# Replacements in a minibinder against a CGNR zinc finger protein

The target was a zinc finger CGNR domain-containing protein from Actinomycetes.

Target sequence: MARPLTGEPLALDLVNTWWIDEGSPVDFFYEPDGVSRWLGEHGLSGPAADVPDPAAVREPLTTARAALRAALDGDERPLDEILAHGARRPLLRAGRATSEIVVDDPAWLPAWVAAADLVRLYEEHPERVRGCANPECVLWFYDVSKNGRRRWCSMEGCGNRAKAARFQERHRR

Starting binder sequence: SEYRAVLEKIKKNPETKALMALLIRAIKDGNIKESVALARQIAEALDKKEPGDGRIFLLNFFRFIGDPKEARKYEPN

A model of the two together, with the target as the first chain:
């Protein structure tokens, strides 16, 4: 099944792996090959470190997704538990600044990287992290619009539904 | 899948369809307590029609909200 919103920052793309399709929840991680496809889309399937079996990373990913949603709703404690699985170690190599991610369990590496990305977004522009204005949509996006006025996860989806609803309301007889 | 089949049953039954809409709103509002209560009401209604469907629904719900301990209570065997 095609995802309704892609191309958002990694943290939000993880959040958006669960959405509402015509009144029904869809979990991309429980679709055929969903975990493998998501890892591949983000370059997390073939790092120099051996990537665990997709089945081994599913529960860490869904747990991190829930923690990210809780943080977006103002409860940051579950996210602290996700981030406790790893750290970024600074390195200097051949005069160049770099870093290394270390995790206590390789199954947590994709989840940790995605969770840490929310912290990065908040360091940069927390005001750009927004939920879709449609009360029936659970998607989140990073607003890079010039005026900071993006309200919808996409114009193609929820934006067009809102325009259609306002048109019908104005022409109600 | 078993879960998809349960979701289709929810959509076809007006009672569970209405409860699902309320659940989605509670999820969007970040109201975890209300979300759990609504999910359990959906599961009860499902079990009245087909025993065991409630378990399938709650397993997936607790996986979604990040409560794997609670979710494991609904795993088969």
């Amino acid at each position: 099944m095609a995802r309704p919103l892609t191309g958002e920052p990694l943290a939000l793309d993880l959040v958006n792996t669960w959405w509402i399709d015509e009144g029904s929840p869809v979990d991309f991680f429980y679709e055929p090959d969903g975990v493998s496809r998501w890892l591949g889309e983000h370059g997390l399937s073939g790092p120099a470190a051996d990537v665990p079996d997709p089945a081994a990373v599913r529960e860490p990913l869904t747990t991190a997704r829930a923690a990210l949603r809780a943080a977006l709703d103002g409860d940051e404690r579950p996210l602290d538990e996700i981030l406790a699985h790893g750290a970024r170690r600074p390195l200097l190599r051949a005069g160049r600044a770099t870093s290394e991610i270390v995790v206590d369990d390789p199954a947590w590496l994709p989840a940790w990287v995605a969770a840490a990305d929310l912290v990065r977004l908040y360091e940069e522009h927390p005001e750009r992290v927004r939920g879709c204005a449609n009360p029936e949509c659970v998607l989140w996006f990073y607003d890079v619009s010039k005026n900071g006025r993006r309200r919808w996860c996409s114009m193609e989806g929820c934006g067009n539904r809102a325009k259609a609803a306002r048109f019908q309301e104005r022409h109600r007889r | 899948s078993e879960y998809r089949a349960v979701l289709e049953k929810i959509k076809k039954n007006p009672e569970t369809k209405a409860l699902m809409a309320l659940l989605i709103r509670a999820i969007k509002d970040g109201n975890i307590k209300e979300s759990v209560a609504l999910a359990r009401q959906i599961a009860e209604a499902l079990d009245k029609k087909e025993p065991g469907d409630g378990r399938i629904f709650l397993l997936n719900f607790f996986r979604f909200i990040g409560d794997p301990k609670e979710a494991r209570k609904y795993e088969p065997n």

Nothing was measured experimentally; all structures and effects on binding were computed predictions.

## K28W and F64M

Binder K28, in helix 2, hydrogen-bonded to the backbone of target loop residues C132, N134 and C137 and lay against P135 and C137. Binder F64, in helix 4, rested on target W18 and R69. With K28W and F64M, predicted binding fell sharply relative to the starting design, which remained the baseline. The mutant could not be placed reliably on the target. Tryptophan probably could not reproduce the hydrogen bonds of lysine's ammonium group, although F64M may also have contributed.

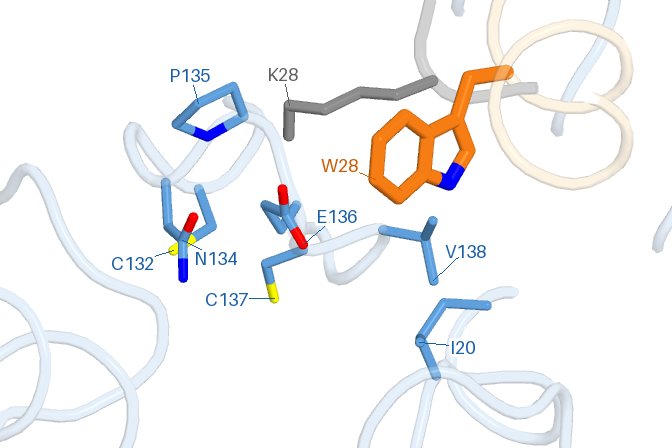
K28W beside target I20, C132 and N134 through V138, with the old side chain gray, the new one orange and target residues blue. In every panel, a dashed line is a polar contact in that particular model; a bond that most other predictions lack is treated as absent in the text.

## F64Y

Binder F64 contacted target W18, on a strand, and R69, on a helix. F64Y was predicted to leave binding essentially unchanged and was not kept. Tyrosine preserved both contacts and added a hydrogen bond to R69, which may only have repaid the cost of removing water from the hydroxyl.

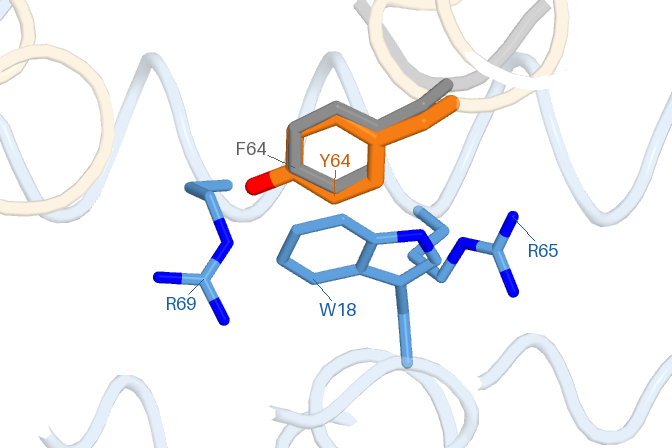
F64Y with target W18, R65 and R69.

## K11L and K28L

Binder K11, in helix 1, grazed target E22 and S24, while K28 held the target's C132–C137 loop. The double leucine mutant was predicted to bind far more loosely than the baseline, and no dependable binding arrangement emerged. Leucine has no side-chain hydrogen-bond donor, so losing the loop bonds was the likelier cause.

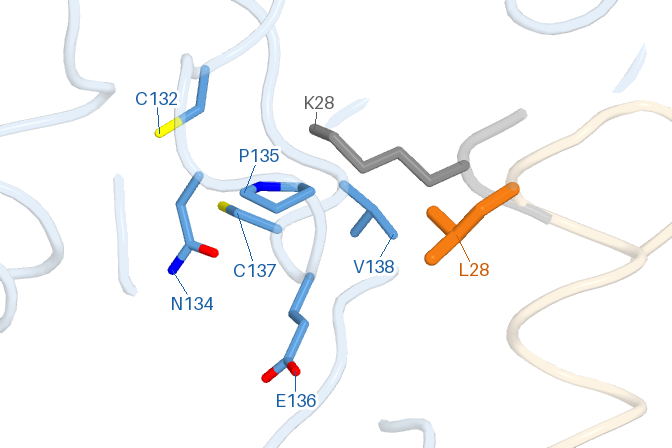
K28L with target C132 and N134 through V138.

## K11T and R25V

Binder K11 lay at the fringe of the interface, and R25, in helix 2, formed a salt bridge with target E136. K11T and R25V rendered the binder neither more nor less potent in the prediction, and neither was retained. T11 brushed target S24, and V25 made no lasting contact. The salt bridge appeared dispensable, perhaps because water competed for both charges.

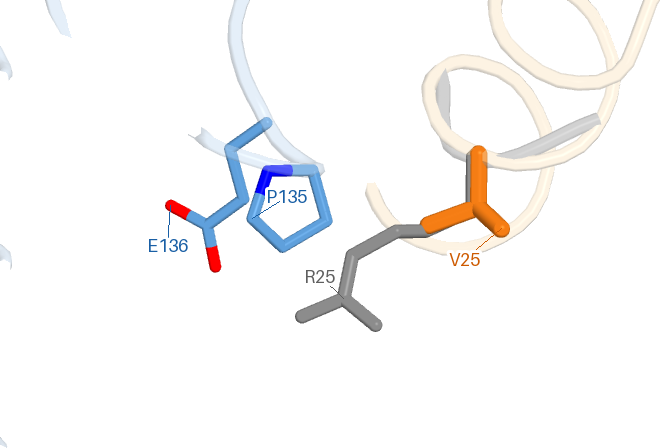
R25V with target P135 and E136.

## M20N and K28I

In binder helix 2, M20 sat against target P25, and K28 bonded to the target's loop backbone. Versus the baseline, the M20N/K28I mutant was computed to be much the weaker binder. N20 hydrogen-bonded to the backbone of target G23, and I28 lay against target E136 and V138. Other hydrogen bonds formed, but binder L7 left target P25 and binder F64 left target R69. The new contacts apparently could not make up for the lysine's bonds and the original packing.

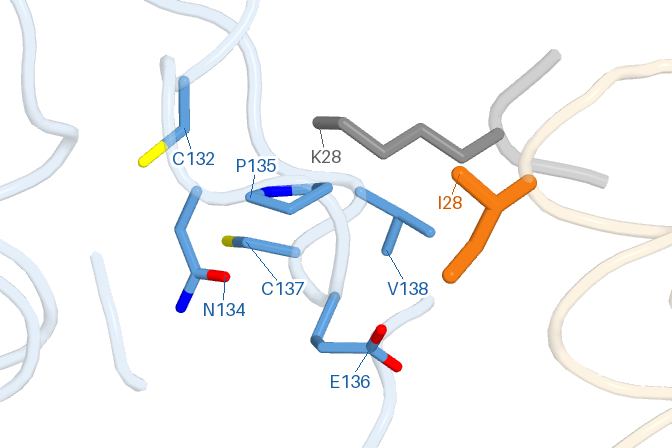
K28I with target C132 and N134 through V138.

## I27F and R63K

Binder I27, in helix 2, touched target W18, and binder R63, in helix 4, lay against target Y30. Predicted binding dropped steeply with I27F and R63K. F27 reached both W18 and R69 of the target, while K63 only skimmed Y30 and T62. Binder F64 lost target R69, and binder I24 lost target G23 and E136. Crowding by the new ring, loss of arginine's flat guanidinium group, or both could have been responsible.

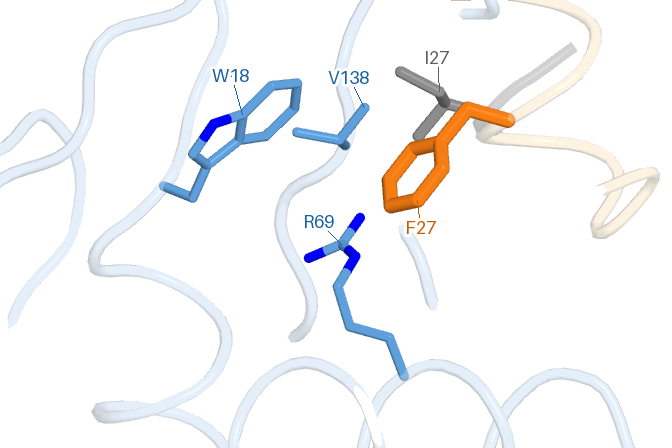
I27F with target W18, R69 and V138.

## P68L

Binder P68, in helix 5, scarcely reached target E59. P68L strengthened predicted binding, and this mutant became the baseline. Leucine packed against E59, probably because its longer side chain could cover the glutamate's nonpolar stem.

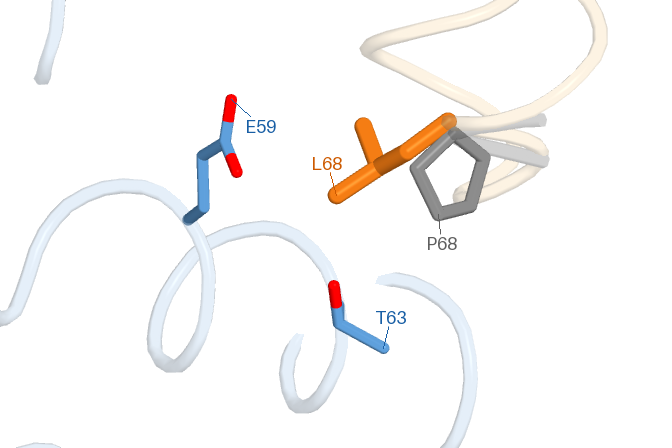
P68L with target E59 and T63.

## Y3S and K28T

Binder Y3, in helix 1, lightly touched target P25, and K28 made its three bonds to the target loop. Y3S with K28T was modelled as binding much more loosely than the new baseline. S3 had no stable partner, while T28 bonded to the backbone of target P135 and touched V138. Threonine was probably too short to reach the lysine's acceptors.

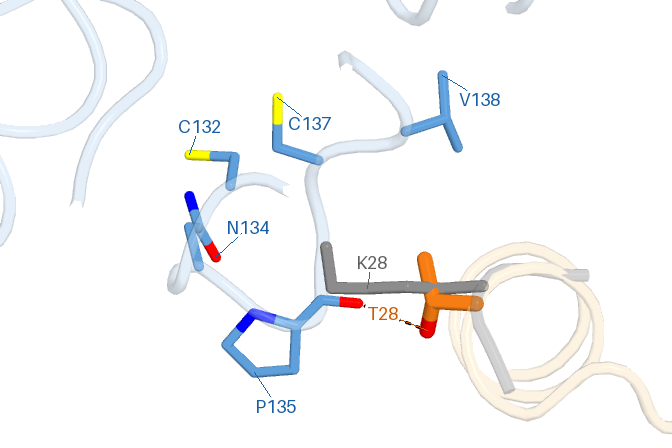
K28T with target C132, N134, P135, C137 and V138.

## K28L and R63H

Binder K28 engaged the target's loop backbone and P135, and binder R63 rested on target Y30. K28L and R63H made the binder less potent in the prediction. L28 contacted target I20 and E136, while H63 hydrogen-bonded to target Y30 and touched T62. Binder S1 and Y3 also gained hydrogen bonds to the target backbone. These additions may explain why the decline was milder than with K11L and K28L.

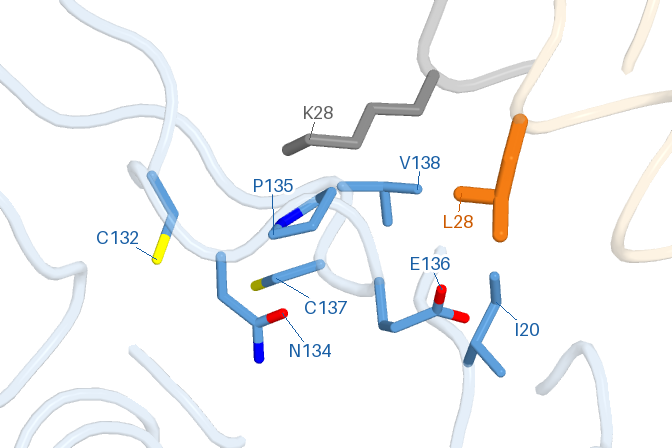
K28L with target I20, C132 and N134 through V138.

## K28I and F64R

Binder K28 held the target's C132–C137 loop, and F64 covered target W18 and R69. Against the baseline, the K28I/F64R mutant was expected to be a far weaker binder. Its position on the target was uncertain. Isoleucine removed the lysine's donors and arginine would have brought a positive charge near target R69, so either could have been costly.

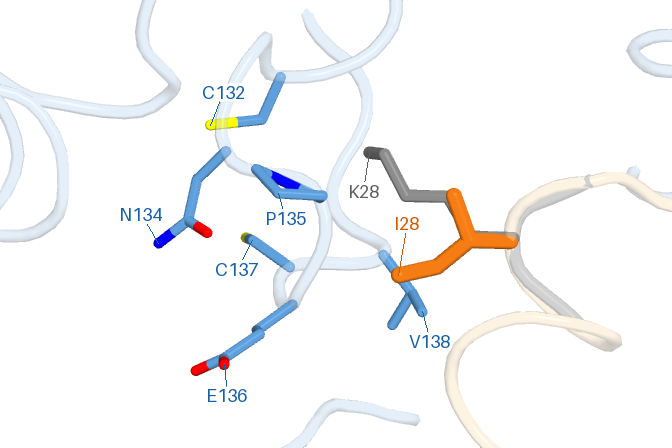
K28I, with the mutant overlaid on the earlier design's pose, near target C132 and N134 through V138.

## K11T and R63L

Binder K11 made glancing contact with target E22 and S24, and R63 lay on target Y30. With K11T and R63L, predicted binding went down. T11 only grazed S24, L63 only grazed Y30, and binder L68 and R72 both lost target E59. Because K11T had been tolerated alongside R25V, R63L was the more plausible cause, although it was not tested alone.

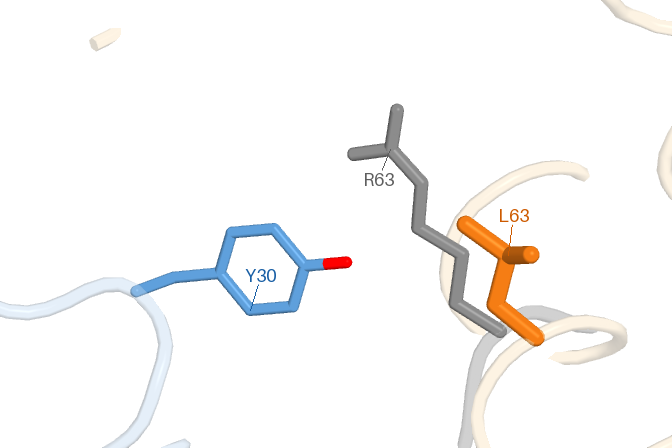
R63L with target Y30.

## Y3K and G30N

Binder Y3 made marginal contact with target P25, as did binder loop residue G30 with target D73. Together, Y3K and G30N strengthened predicted binding and joined P68L in the baseline. K3 had no steady partner, but N30 settled against D73. Along helix 1, binder R4 gained contact with target M1, L7 a backbone hydrogen bond to target S24, and K11 a salt bridge with target E22. The benefit could have come from asparagine's added surface, these helix 1 contacts, or both.

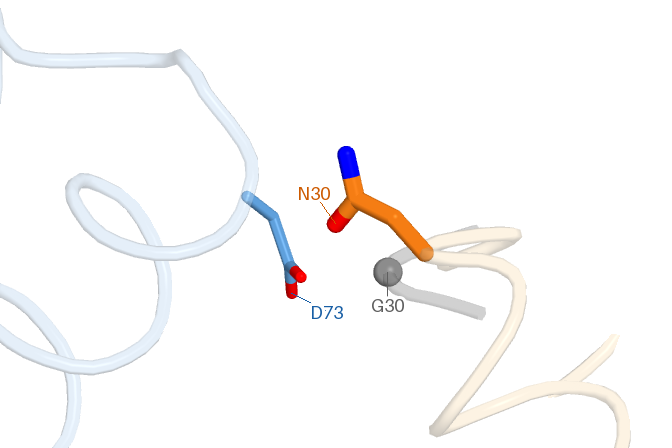
G30N with target D73.

## K3Y and F64I

Binder K3 lacked a persistent contact, and F64 lay against target W18 and R69. The K3Y/F64I mutant was practically indistinguishable from the baseline in predicted binding and was not adopted. The restored Y3 bonded to the backbone of target P25. I64 kept target W18 and exchanged R69 for P25 and D27, suggesting that an aromatic ring was not essential there.

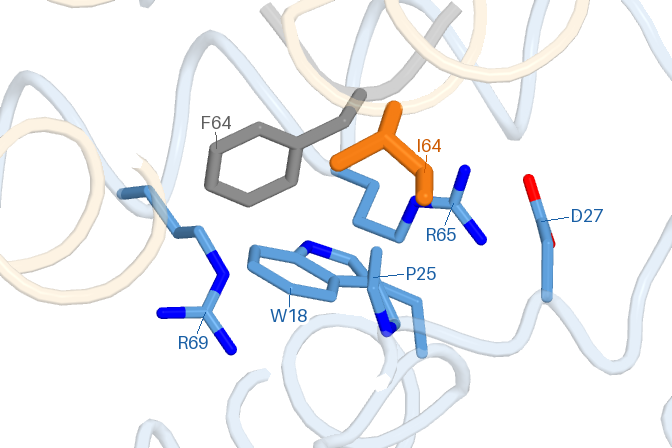
F64I, made alongside K3Y, with target W18, P25, D27, R65 and R69.

## N30G and F64I

Binder N30 rested on target D73, and F64 on target W18 and R69. N30G with F64I left predicted potency about level, and the baseline stood. G30 hardly reached D73, and I64 again contacted target W18, P25 and D27. Binder K3 gained a salt bridge with target E31, while K11 lost its bridge to target E22. Since both reversions were paired with F64I, neither established whether Y3K or G30N had supplied the earlier gain.

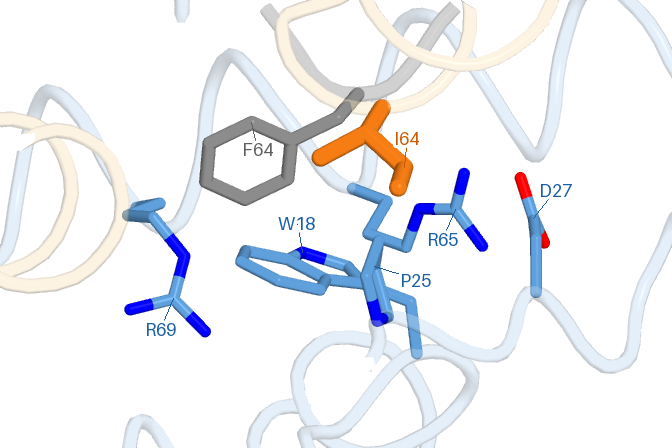
F64I, made alongside N30G, with target W18, P25, D27, R65 and R69.

## R63F

Binder R63 lay against target Y30. Compared with the baseline, the R63F mutant was predicted to be a much weaker binder. F63 found no stable contact, and the binder shifted, separating its R4, I27 and F57 from target M1, W18 and P25, respectively. This single replacement suggested that arginine helped set the binder's orientation in a way a rigid, uncharged ring could not.

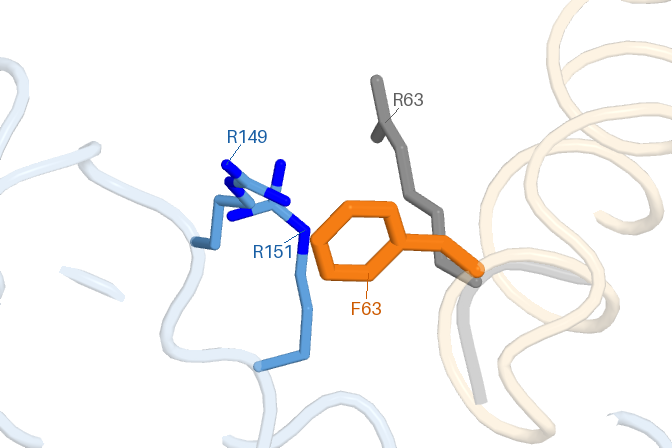
R63F, with the previous binder overlaid on the new pose, near target R149 and R151.

## Y3K, G30N and P68L combined

The best design overall carried Y3K, G30N and P68L and was predicted to bind far better than the start, with a confidently modelled interface.

Final binder sequence: SEKRAVLEKIKKNPETKALMALLIRAIKDNNIKESVALARQIAEALDKKEPGDGRIFLLNFFRFIGDLKEARKYEPN

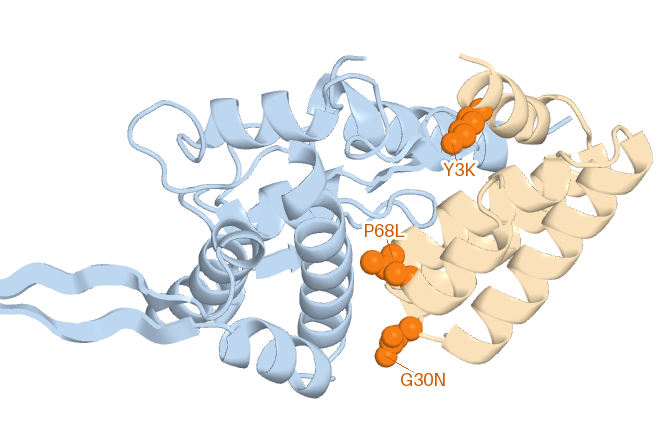
The final complex, with the target pale blue, the binder pale orange and the Y3K, G30N and P68L side chains as orange spheres.

The predictions favored lysine at binder position 28, bonding to the backbone of target C132, N134 and C137, and arginine at 63, against target Y30. Every mutant lacking either fared worse, although only R63 was replaced alone. Nonpolar binder residues L7, M20, I24, I27, F57 and F64 covered the target's W18, I20 and P25. Position 64 also accepted tyrosine and, in paired replacements, isoleucine.

At the edges, the predictions preferred leucine to proline at binder position 68, against target E59, and favored K3 and N30 as a pair, while the salt bridge from binder R25 appeared optional. They argued against nonpolar or short side chains at 28, phenylalanine at 63 and, less certainly because other replacements accompanied them, asparagine at 20, phenylalanine at 27 and arginine at 64.